Swapping residues in a minibinder against a DUF3301 domain-containing protein

The target is a DUF3301 domain-containing protein from Pseudomonadota.

Target sequence: MTWEMALTAALVLAGWLWWDGLNKRELAIRAARAVSQKAGVQLLDATVALKRIGAARDDNQRLRIQRQYGFEYSDTGDNRLPGYVYLLGDRVVDVNLFIPSDRES

Starting binder: SRAMRAIARALRRLIRKTPDPADRRALERGLAEFIRRGLSWRELARRLRAAIGDRVRLIYDPDEDTLWIFLRMPDTGAIRAVPAPLNAD

A model of the two together, with the target as the first chain:
């Protein structure tokens, strides 16, 4: 009874977690693409990956899973700059583009 | 309105993430005026641009019905963007 049931439960949980992560990654990619397009930079699509998981409260003070996705983008076509997308539950709440070269235009 | 509440929430999130006190105060004043006078997001954009300059931009995305609020940090050059989904609860 014991080890087969535990293995089955572990595989079901792993499959569900993997599927849920794919859904959240798609949200992060869409947000990164939207912000990159509006900022006039090139998103490096293959680089979107989960970097950190945490917890934070939403606007209704309910505790939600906070996910931080990292991505890279290029403002000149020959560099790689870091960016981040923050999800709270199933919503995008923040996108950061770090280290733009504003003095060099 | 629902759109006004969404924009106010997004702006509050941006204020919390803004370390520069001058930018924080400018954003807080713009938020207060936005709520008090019932401004459109275009008028809010003009007021914030007057206070912060071209480091702030409000850009509407019609595909997602979402207003994006961009702020470039003067010390690092980093860009923060917060979404205000106008059709969400």
């Amino acid at each position: 009874m014991t080890w087969e049931m535990a293995l089955t439960a572990a595989l079901v949980l792993a499959g569900w977690l993997w599927w849920d992560g794919l859904n959240k990654r798609e949200l992060a990619i869409r947000a990164a693409r939207a912000v990159s397009q509006k900022a006039g930079v090139q998103l490096l699509d293959a680089t979107v990956a989960l970097k950190r998981i945490g917890a934070a409260r939403d606007d209704n003070q309910r505790l939600r899973i906070q996910r931080q996705y990292g991505f890279e983008y290029s403002d000149t076509g020959d560099n790689r700059l870091p960016g981040y997308v923050y999800l709270l539950g199933d919503r995008v709440v923040d996108v950061n583009l770090f280290i733009p070269s504003d003095r060099e235009s | 309105s629902r759109a006004m509440r969404a924009i106010a929430r997004a702006l509050r999130r941006l204020i919390r993430k803004t370390p520069d006190p001058a930018d924080r105060r400018a954003l807080e004043r713009g938020l207060a005026e936005f709520i008090r006078r019932g401004l459109s997001w275009r008028e809010l954009a003009r007021r914030l641009r007057a206070a912060i300059g071209d480091r702030v931009r409000l850009i509407y995305d019609p595909d997602e019905d979402t207003l994006w609020i961009f702020l470039r940090m003067p010390d690092t050059g980093a860009i923060r963007a917060v979404p205000a989904p106008l059709n969400a609860d």

Structures and outcomes here are all computed, so any change in binding is a prediction rather than a measurement.

1. The swap p.Ala81Lys, in the binder's third strand, is predicted to be very harmful. Ala81 sits against target Val35 while its backbone hydrogen-bonds to that of target Val95. With lysine, the binder cannot be placed reliably, probably because a long, charged side chain does not fit this close, nonpolar spot. The starting design remains the current lead.

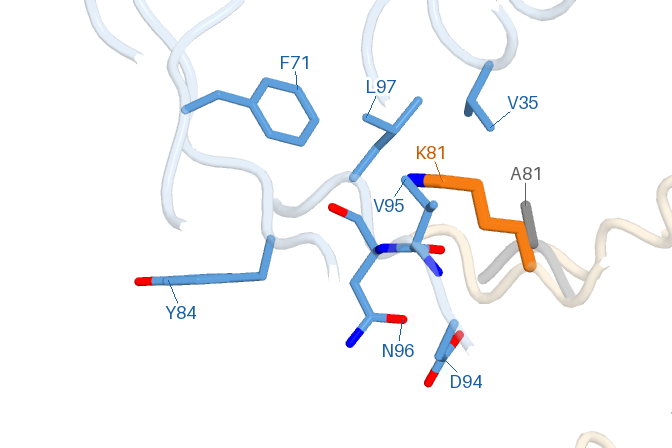
p.Ala81Lys laid onto the earlier pose, with the old side chain gray, the new one orange and target residues, including Val35, Val95 and Leu97, blue. The close-ups each come from a single predicted structure, whose polar contacts are dashed; a bond that most other predictions lack is treated as absent in the text.

2. p.Val82Ile/p.Ala88Asp is superior by the score and becomes the current lead. In the third strand, Val82 only grazes target Val93 and Asp94, whereas the larger isoleucine rests against Asp94. Loop position 88 gains a salt bridge to target Arg91, while binder Arg80 loses its packing against target Asp94's neighbor, Asn96. Either swap could carry the gain.

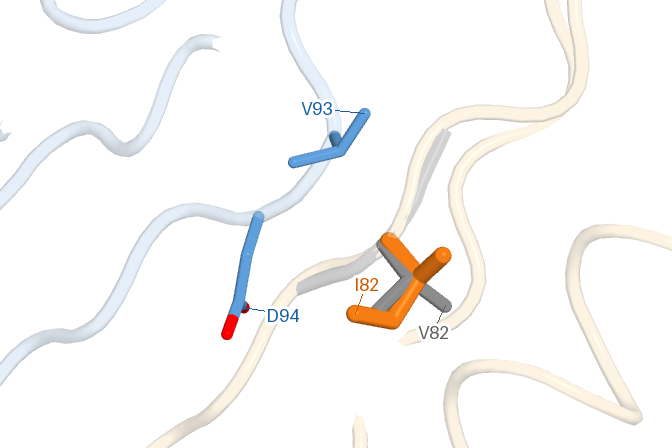
p.Val82Ile beside target Val93 and Asp94.

3. p.Asp61Ala/p.Pro85Gln is predicted to be harmful and is dropped. Asp61, in the binder's first strand, forms a salt bridge with target Lys38, which alanine hardly reaches. Glutamine also gives up third-strand Pro85's faint contact with target Arg91. The lost charge pair seems the likelier cost, though it is not tested alone.

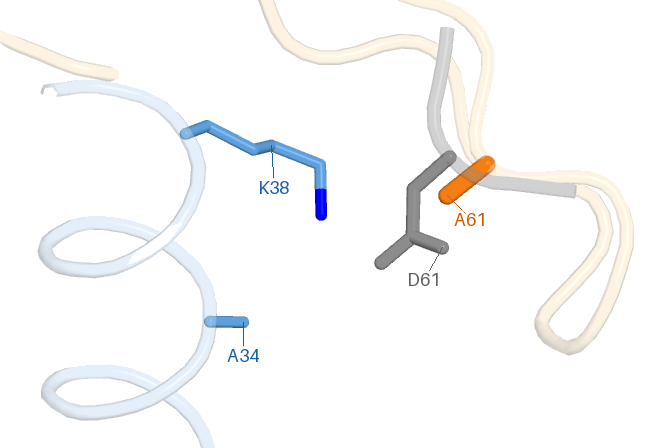
p.Asp61Ala with target Ala34 and Lys38.

4. By the score, p.Arg13Lys/p.Lys17Asn is far inferior. In the binder's first helix, Arg13 pairs with target Asp59 and leans on target Val93, while Lys17 just brushes target Asp94. The variant has no dependable binding position. Lysine keeps the charge at 13, so arginine's reach and flat tip may matter, but the lost charge at 17 could too.

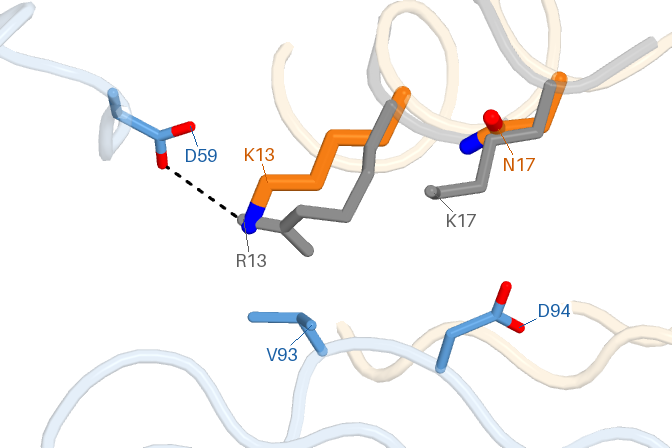
p.Arg13Lys/p.Lys17Asn near target Asp59, Val93 and Asp94.

5. p.Arg9Ala/p.Arg47Leu is predicted to be harmless, and the current lead stays. First-helix position 9 touches target Asp59 as either arginine or alanine, and third-helix position 47 makes no lasting contact in either form. Neither arginine appears essential.

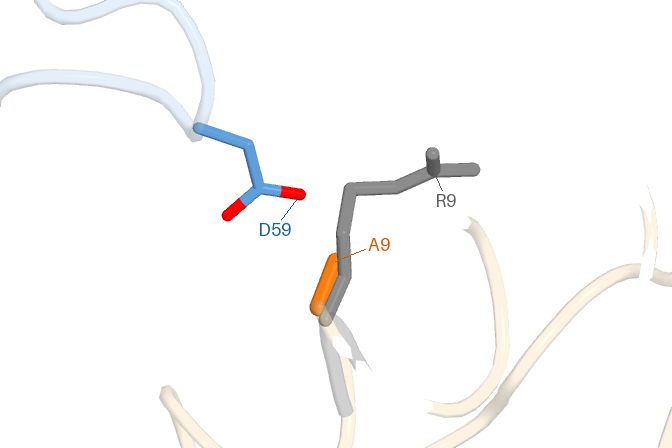
p.Arg9Ala next to target Asp59.

6. The pair p.Arg13Pro/p.Arg57Val comes out far inferior by the score. Proline loses Arg13's contacts with target Asp59 and Val93 and may distort the helix, while valine drops a marginal first-strand contact with target Lys38. Binder Ile82 also leaves target Asp94. New contacts from binder Glu64 to target Arg30 and binder Trp68 to target Ala31 evidently do not compensate.

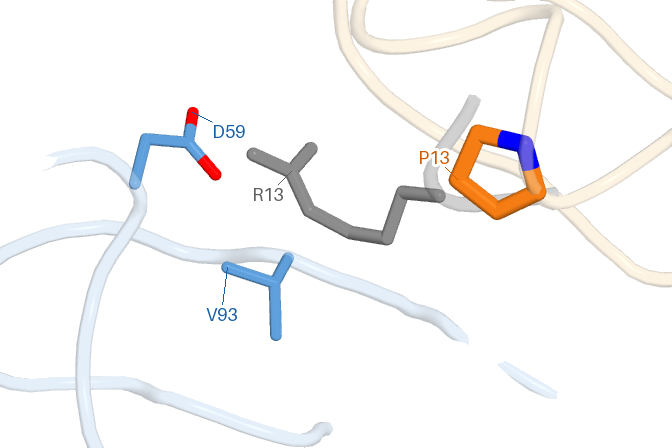
p.Arg13Pro with target Asp59 and Val93.

7. On its own, p.Ile82Tyr is predicted to be very harmful. Tyrosine still lies against target Asp94 and even adds a hydrogen bond to it, so the contacts do not explain the result. The ring may be too bulky for this strand position.

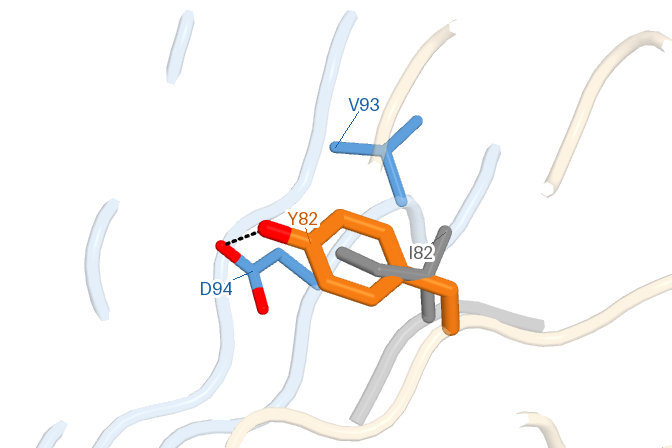
p.Ile82Tyr beside target Val93 and Asp94.

8. p.Asp54Ala is level with the current lead by the score and is not kept. This binder loop position has no persistent contact with the target before or after, which fits its indifference to losing a charge.

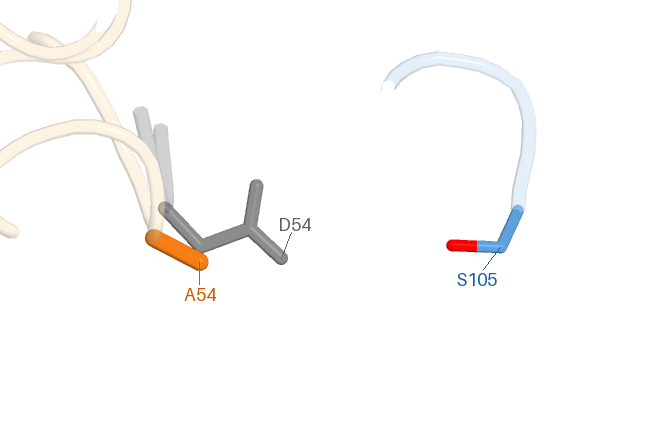
p.Asp54Ala with target Ser105.

9. The swap p.Pro85Tyr is predicted to be helpful and joins the current lead. Where proline only skims target Arg91, tyrosine lies against it and hydrogen-bonds to the backbone of target Val92. An aromatic ring suits arginine's broad surface, and these gains apparently outweigh binder Pro83's lost contact with Val92.

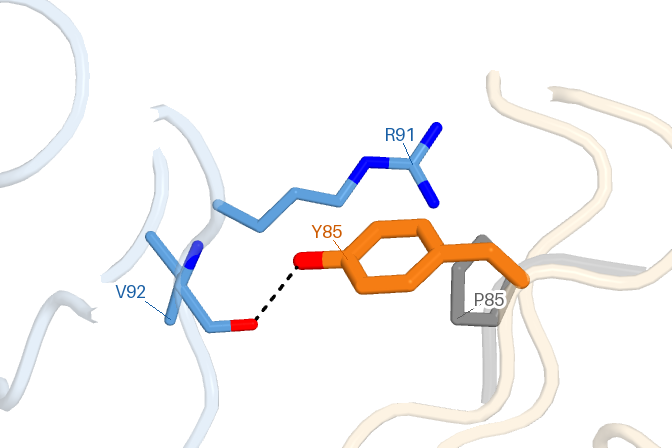
p.Pro85Tyr with target Arg91 and Val92.

10. p.Asn87Asp is predicted to be harmless but is not carried forward. Neither residue engages the target from this binder loop, so the added negative charge seems to find no partner, unlike that of neighboring Asp88.

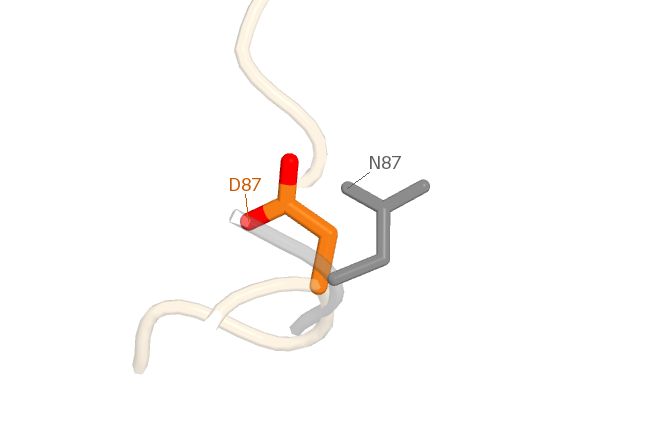
p.Asn87Asp, with no target residue near enough to draw.

11. With p.Ala45Gly/p.Tyr85Pro, the design is inferior by the score. Restoring proline removes the contacts with target Arg91 and Val92, although binder Pro83 regains Val92 and binder Arg80 regains target Asn96. This mirrors step 9. Position 45 makes no steady contact, but glycine could add a cost by loosening the third helix.

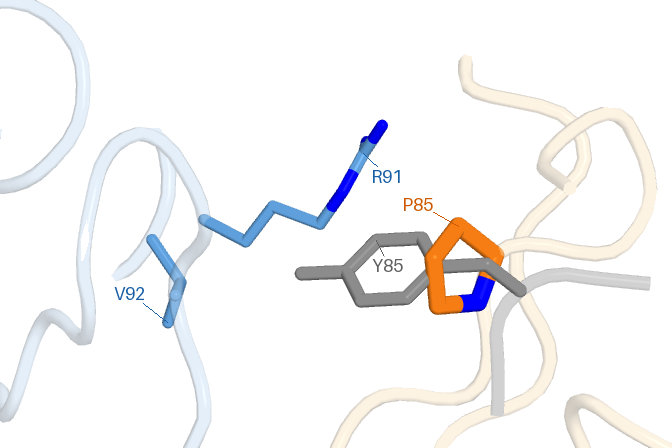
p.Tyr85Pro with target Arg91 and Val92.

12. p.Ile79Phe/p.Ala81Lys is predicted to be very harmful. In the current lead, these third-strand residues pair their backbones with target Leu97 and Val95 and set their side chains against target Leu97 and Val35. The variant yields no trustworthy complex. Lys81 alone does that in step 1, so little can be learned about Phe79.

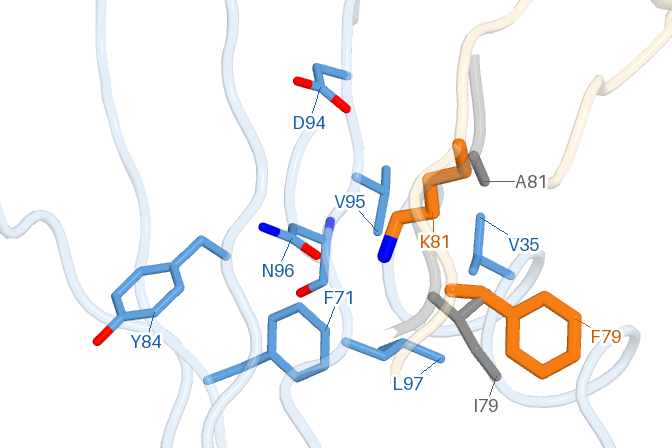
p.Ile79Phe/p.Ala81Lys laid onto the earlier pose, near target Val35, Val95 and Leu97.

13. The score rates p.Ile79Asn/p.Asp89Trp far inferior. Asn79 keeps the backbone hydrogen bond to target Leu97 but loses isoleucine's nonpolar contact with it. Binder loop position 89 engages nothing consistently either way. Backbone pairing may therefore be insufficient at 79, although an exposed tryptophan could also hurt.

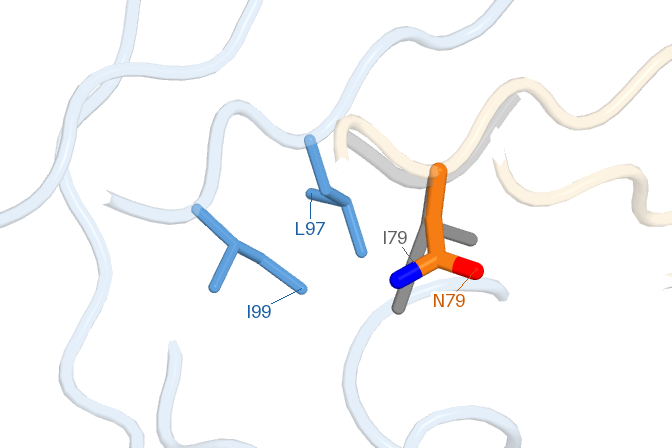
p.Ile79Asn near target Leu97 and Ile99.

14. p.Arg80Asp/p.Ala81Thr is predicted to be very harmful. Binder Arg80's salt bridge to target Asp94 gives way to two neighboring negative charges, though binder Lys17 now pairs with Asp94. Thr81 retains alanine's contacts and adds more with target Val95. Repulsion is the natural suspect, but crowding by threonine cannot be excluded.

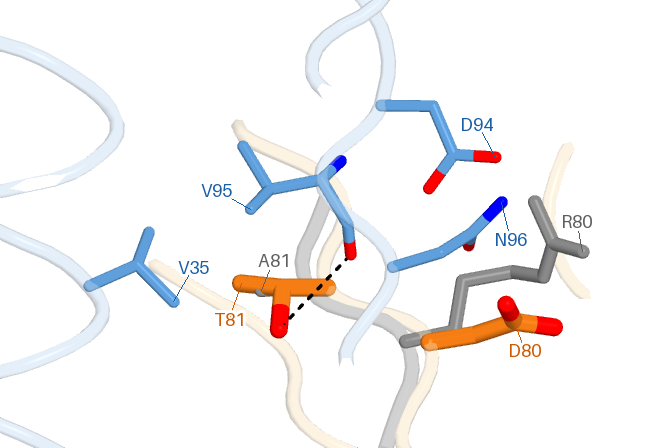
p.Arg80Asp/p.Ala81Thr with target Val35, Asp94, Val95 and Asn96.

15. p.Arg29Glu/p.Met73Tyr is superior by the score, and both swaps enter the current lead. In the second strand, tyrosine reaches target Ile99, which methionine does not hold, and binder Ala78 and Arg80 now touch Ile99 too. Covering this hydrophobic side chain plausibly explains the gain. Second-helix position 29 has no stable target partner, though its charge reversal may contribute.

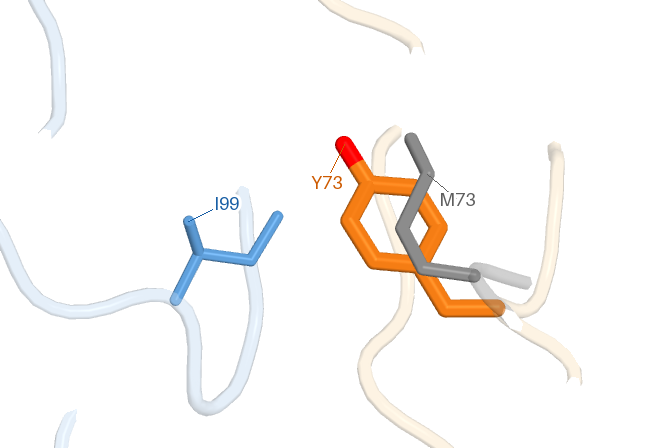
p.Met73Tyr beside target Ile99.

16. Together, p.Arg9Pro/p.Phe34Ser are predicted to be harmless, and the current lead is unchanged. Proline gives up Arg9's salt bridge to target Asp59 and scarcely reaches that residue. Second-helix position 34 stays out of the interface. As in step 5, Arg9 looks dispensable.

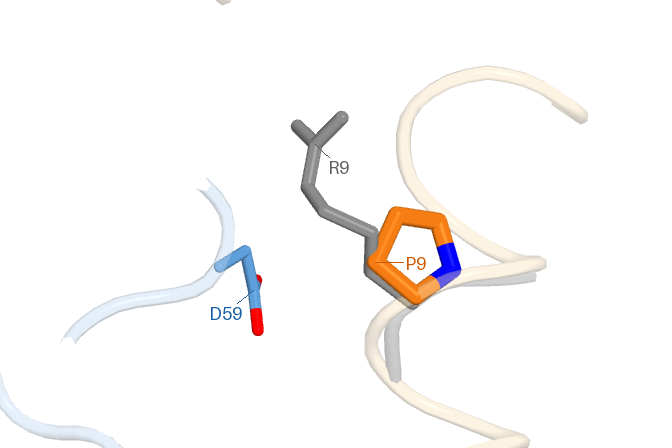
p.Arg9Pro next to target Asp59.

17. p.Trp68Glu/p.Ala78Ile is far inferior by the score. Second-strand Trp68 spans target Val35, Lys38 and Val95, whereas glutamate offers only a salt bridge to Lys38. Third-strand Ile78 keeps target Phe98 but trades target Ile99 for Asn96. Ile99 also loses binder Tyr73 and Arg80, meeting binder Gly77 and Ile79 instead. Losing tryptophan's nonpolar cover probably matters, and so might this rearrangement.

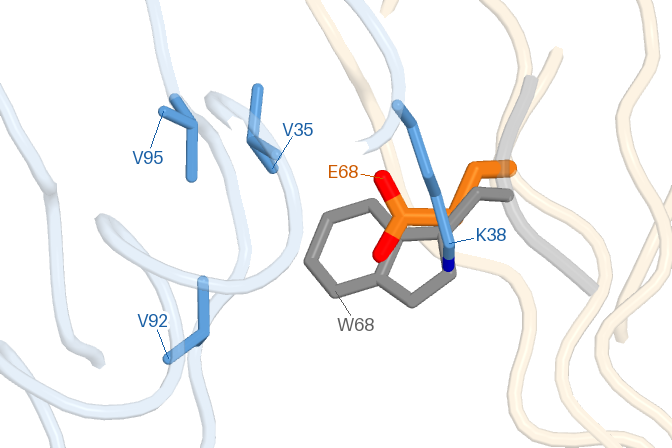
p.Trp68Glu among target Val35, Lys38, Val92 and Val95.

18. The swap p.Asp88Glu is predicted to be harmless, and Asp88 stays. Glutamate preserves the salt bridge to target Arg91 and adds some packing without clear benefit, suggesting that charge matters more than length here.

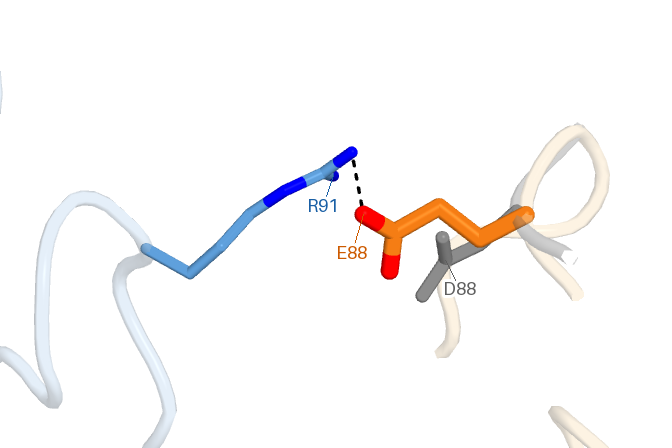
p.Asp88Glu beside target Arg91.

19. p.Ile79Met/p.Pro83Ser is predicted to be very harmful. Met79 keeps the contacts with target Leu97 and reaches target Ala39. Along the same strand, Ser83 exchanges proline's contact with target Val93 for a hydrogen bond to the backbone of target Val92. Binder Tyr73, Ala78 and Arg80 all lose target Ile99, a plausible cost that either swap could cause.

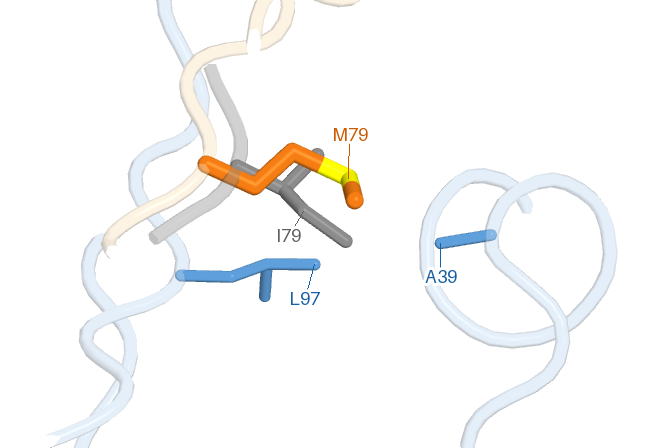
p.Ile79Met with target Ala39 and Leu97.

The best design is the one from step 15, far superior to the start by the score and with a confidently predicted interface. It carries p.Arg29Glu/p.Met73Tyr/p.Val82Ile/p.Pro85Tyr/p.Ala88Asp.

Final binder: SRAMRAIARALRRLIRKTPDPADRRALEEGLAEFIRRGLSWRELARRLRAAIGDRVRLIYDPDEDTLWIFLRYPDTGAIRAIPAYLNDD

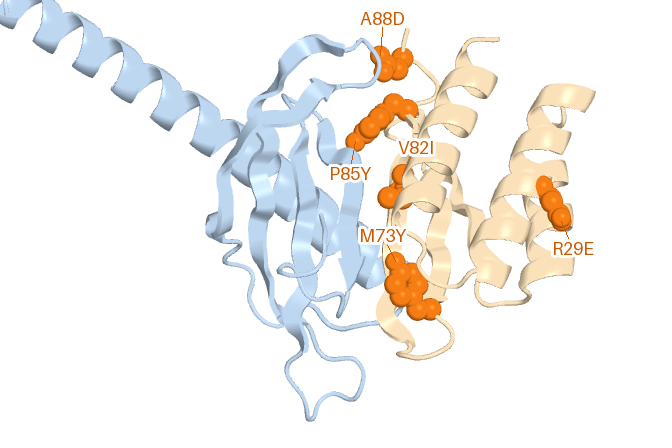
The final complex, with the target pale blue, the binder pale orange and side chains that differ from the start as orange spheres.

The predictions favor a binder whose third strand pairs with the target backbone at Val95 and Leu97. Along that binder strand, they point to isoleucine at 79, a positive residue at 80 facing target Asp94, a small residue at 81 and a modest aliphatic one at 82. Tyrosine at 85, against target Arg91, is the only gain isolated by a single swap.

Around the strand, mostly on the evidence of paired swaps, they favor aromatic cover from binder Trp68 over target Val35 and Val95 and from binder Tyr73 over target Ile99. The preferred charge pairs join binder Arg13 to target Asp59, binder Asp61 to target Lys38, and either acid at binder 88 to target Arg91.

The clearest things to avoid in the binder are lysine at 81 and tyrosine at 82. Designs with an acid at 68 or 80, or with Arg13 or Ile79 replaced, are also predicted to fare poorly, even when they gain new contacts.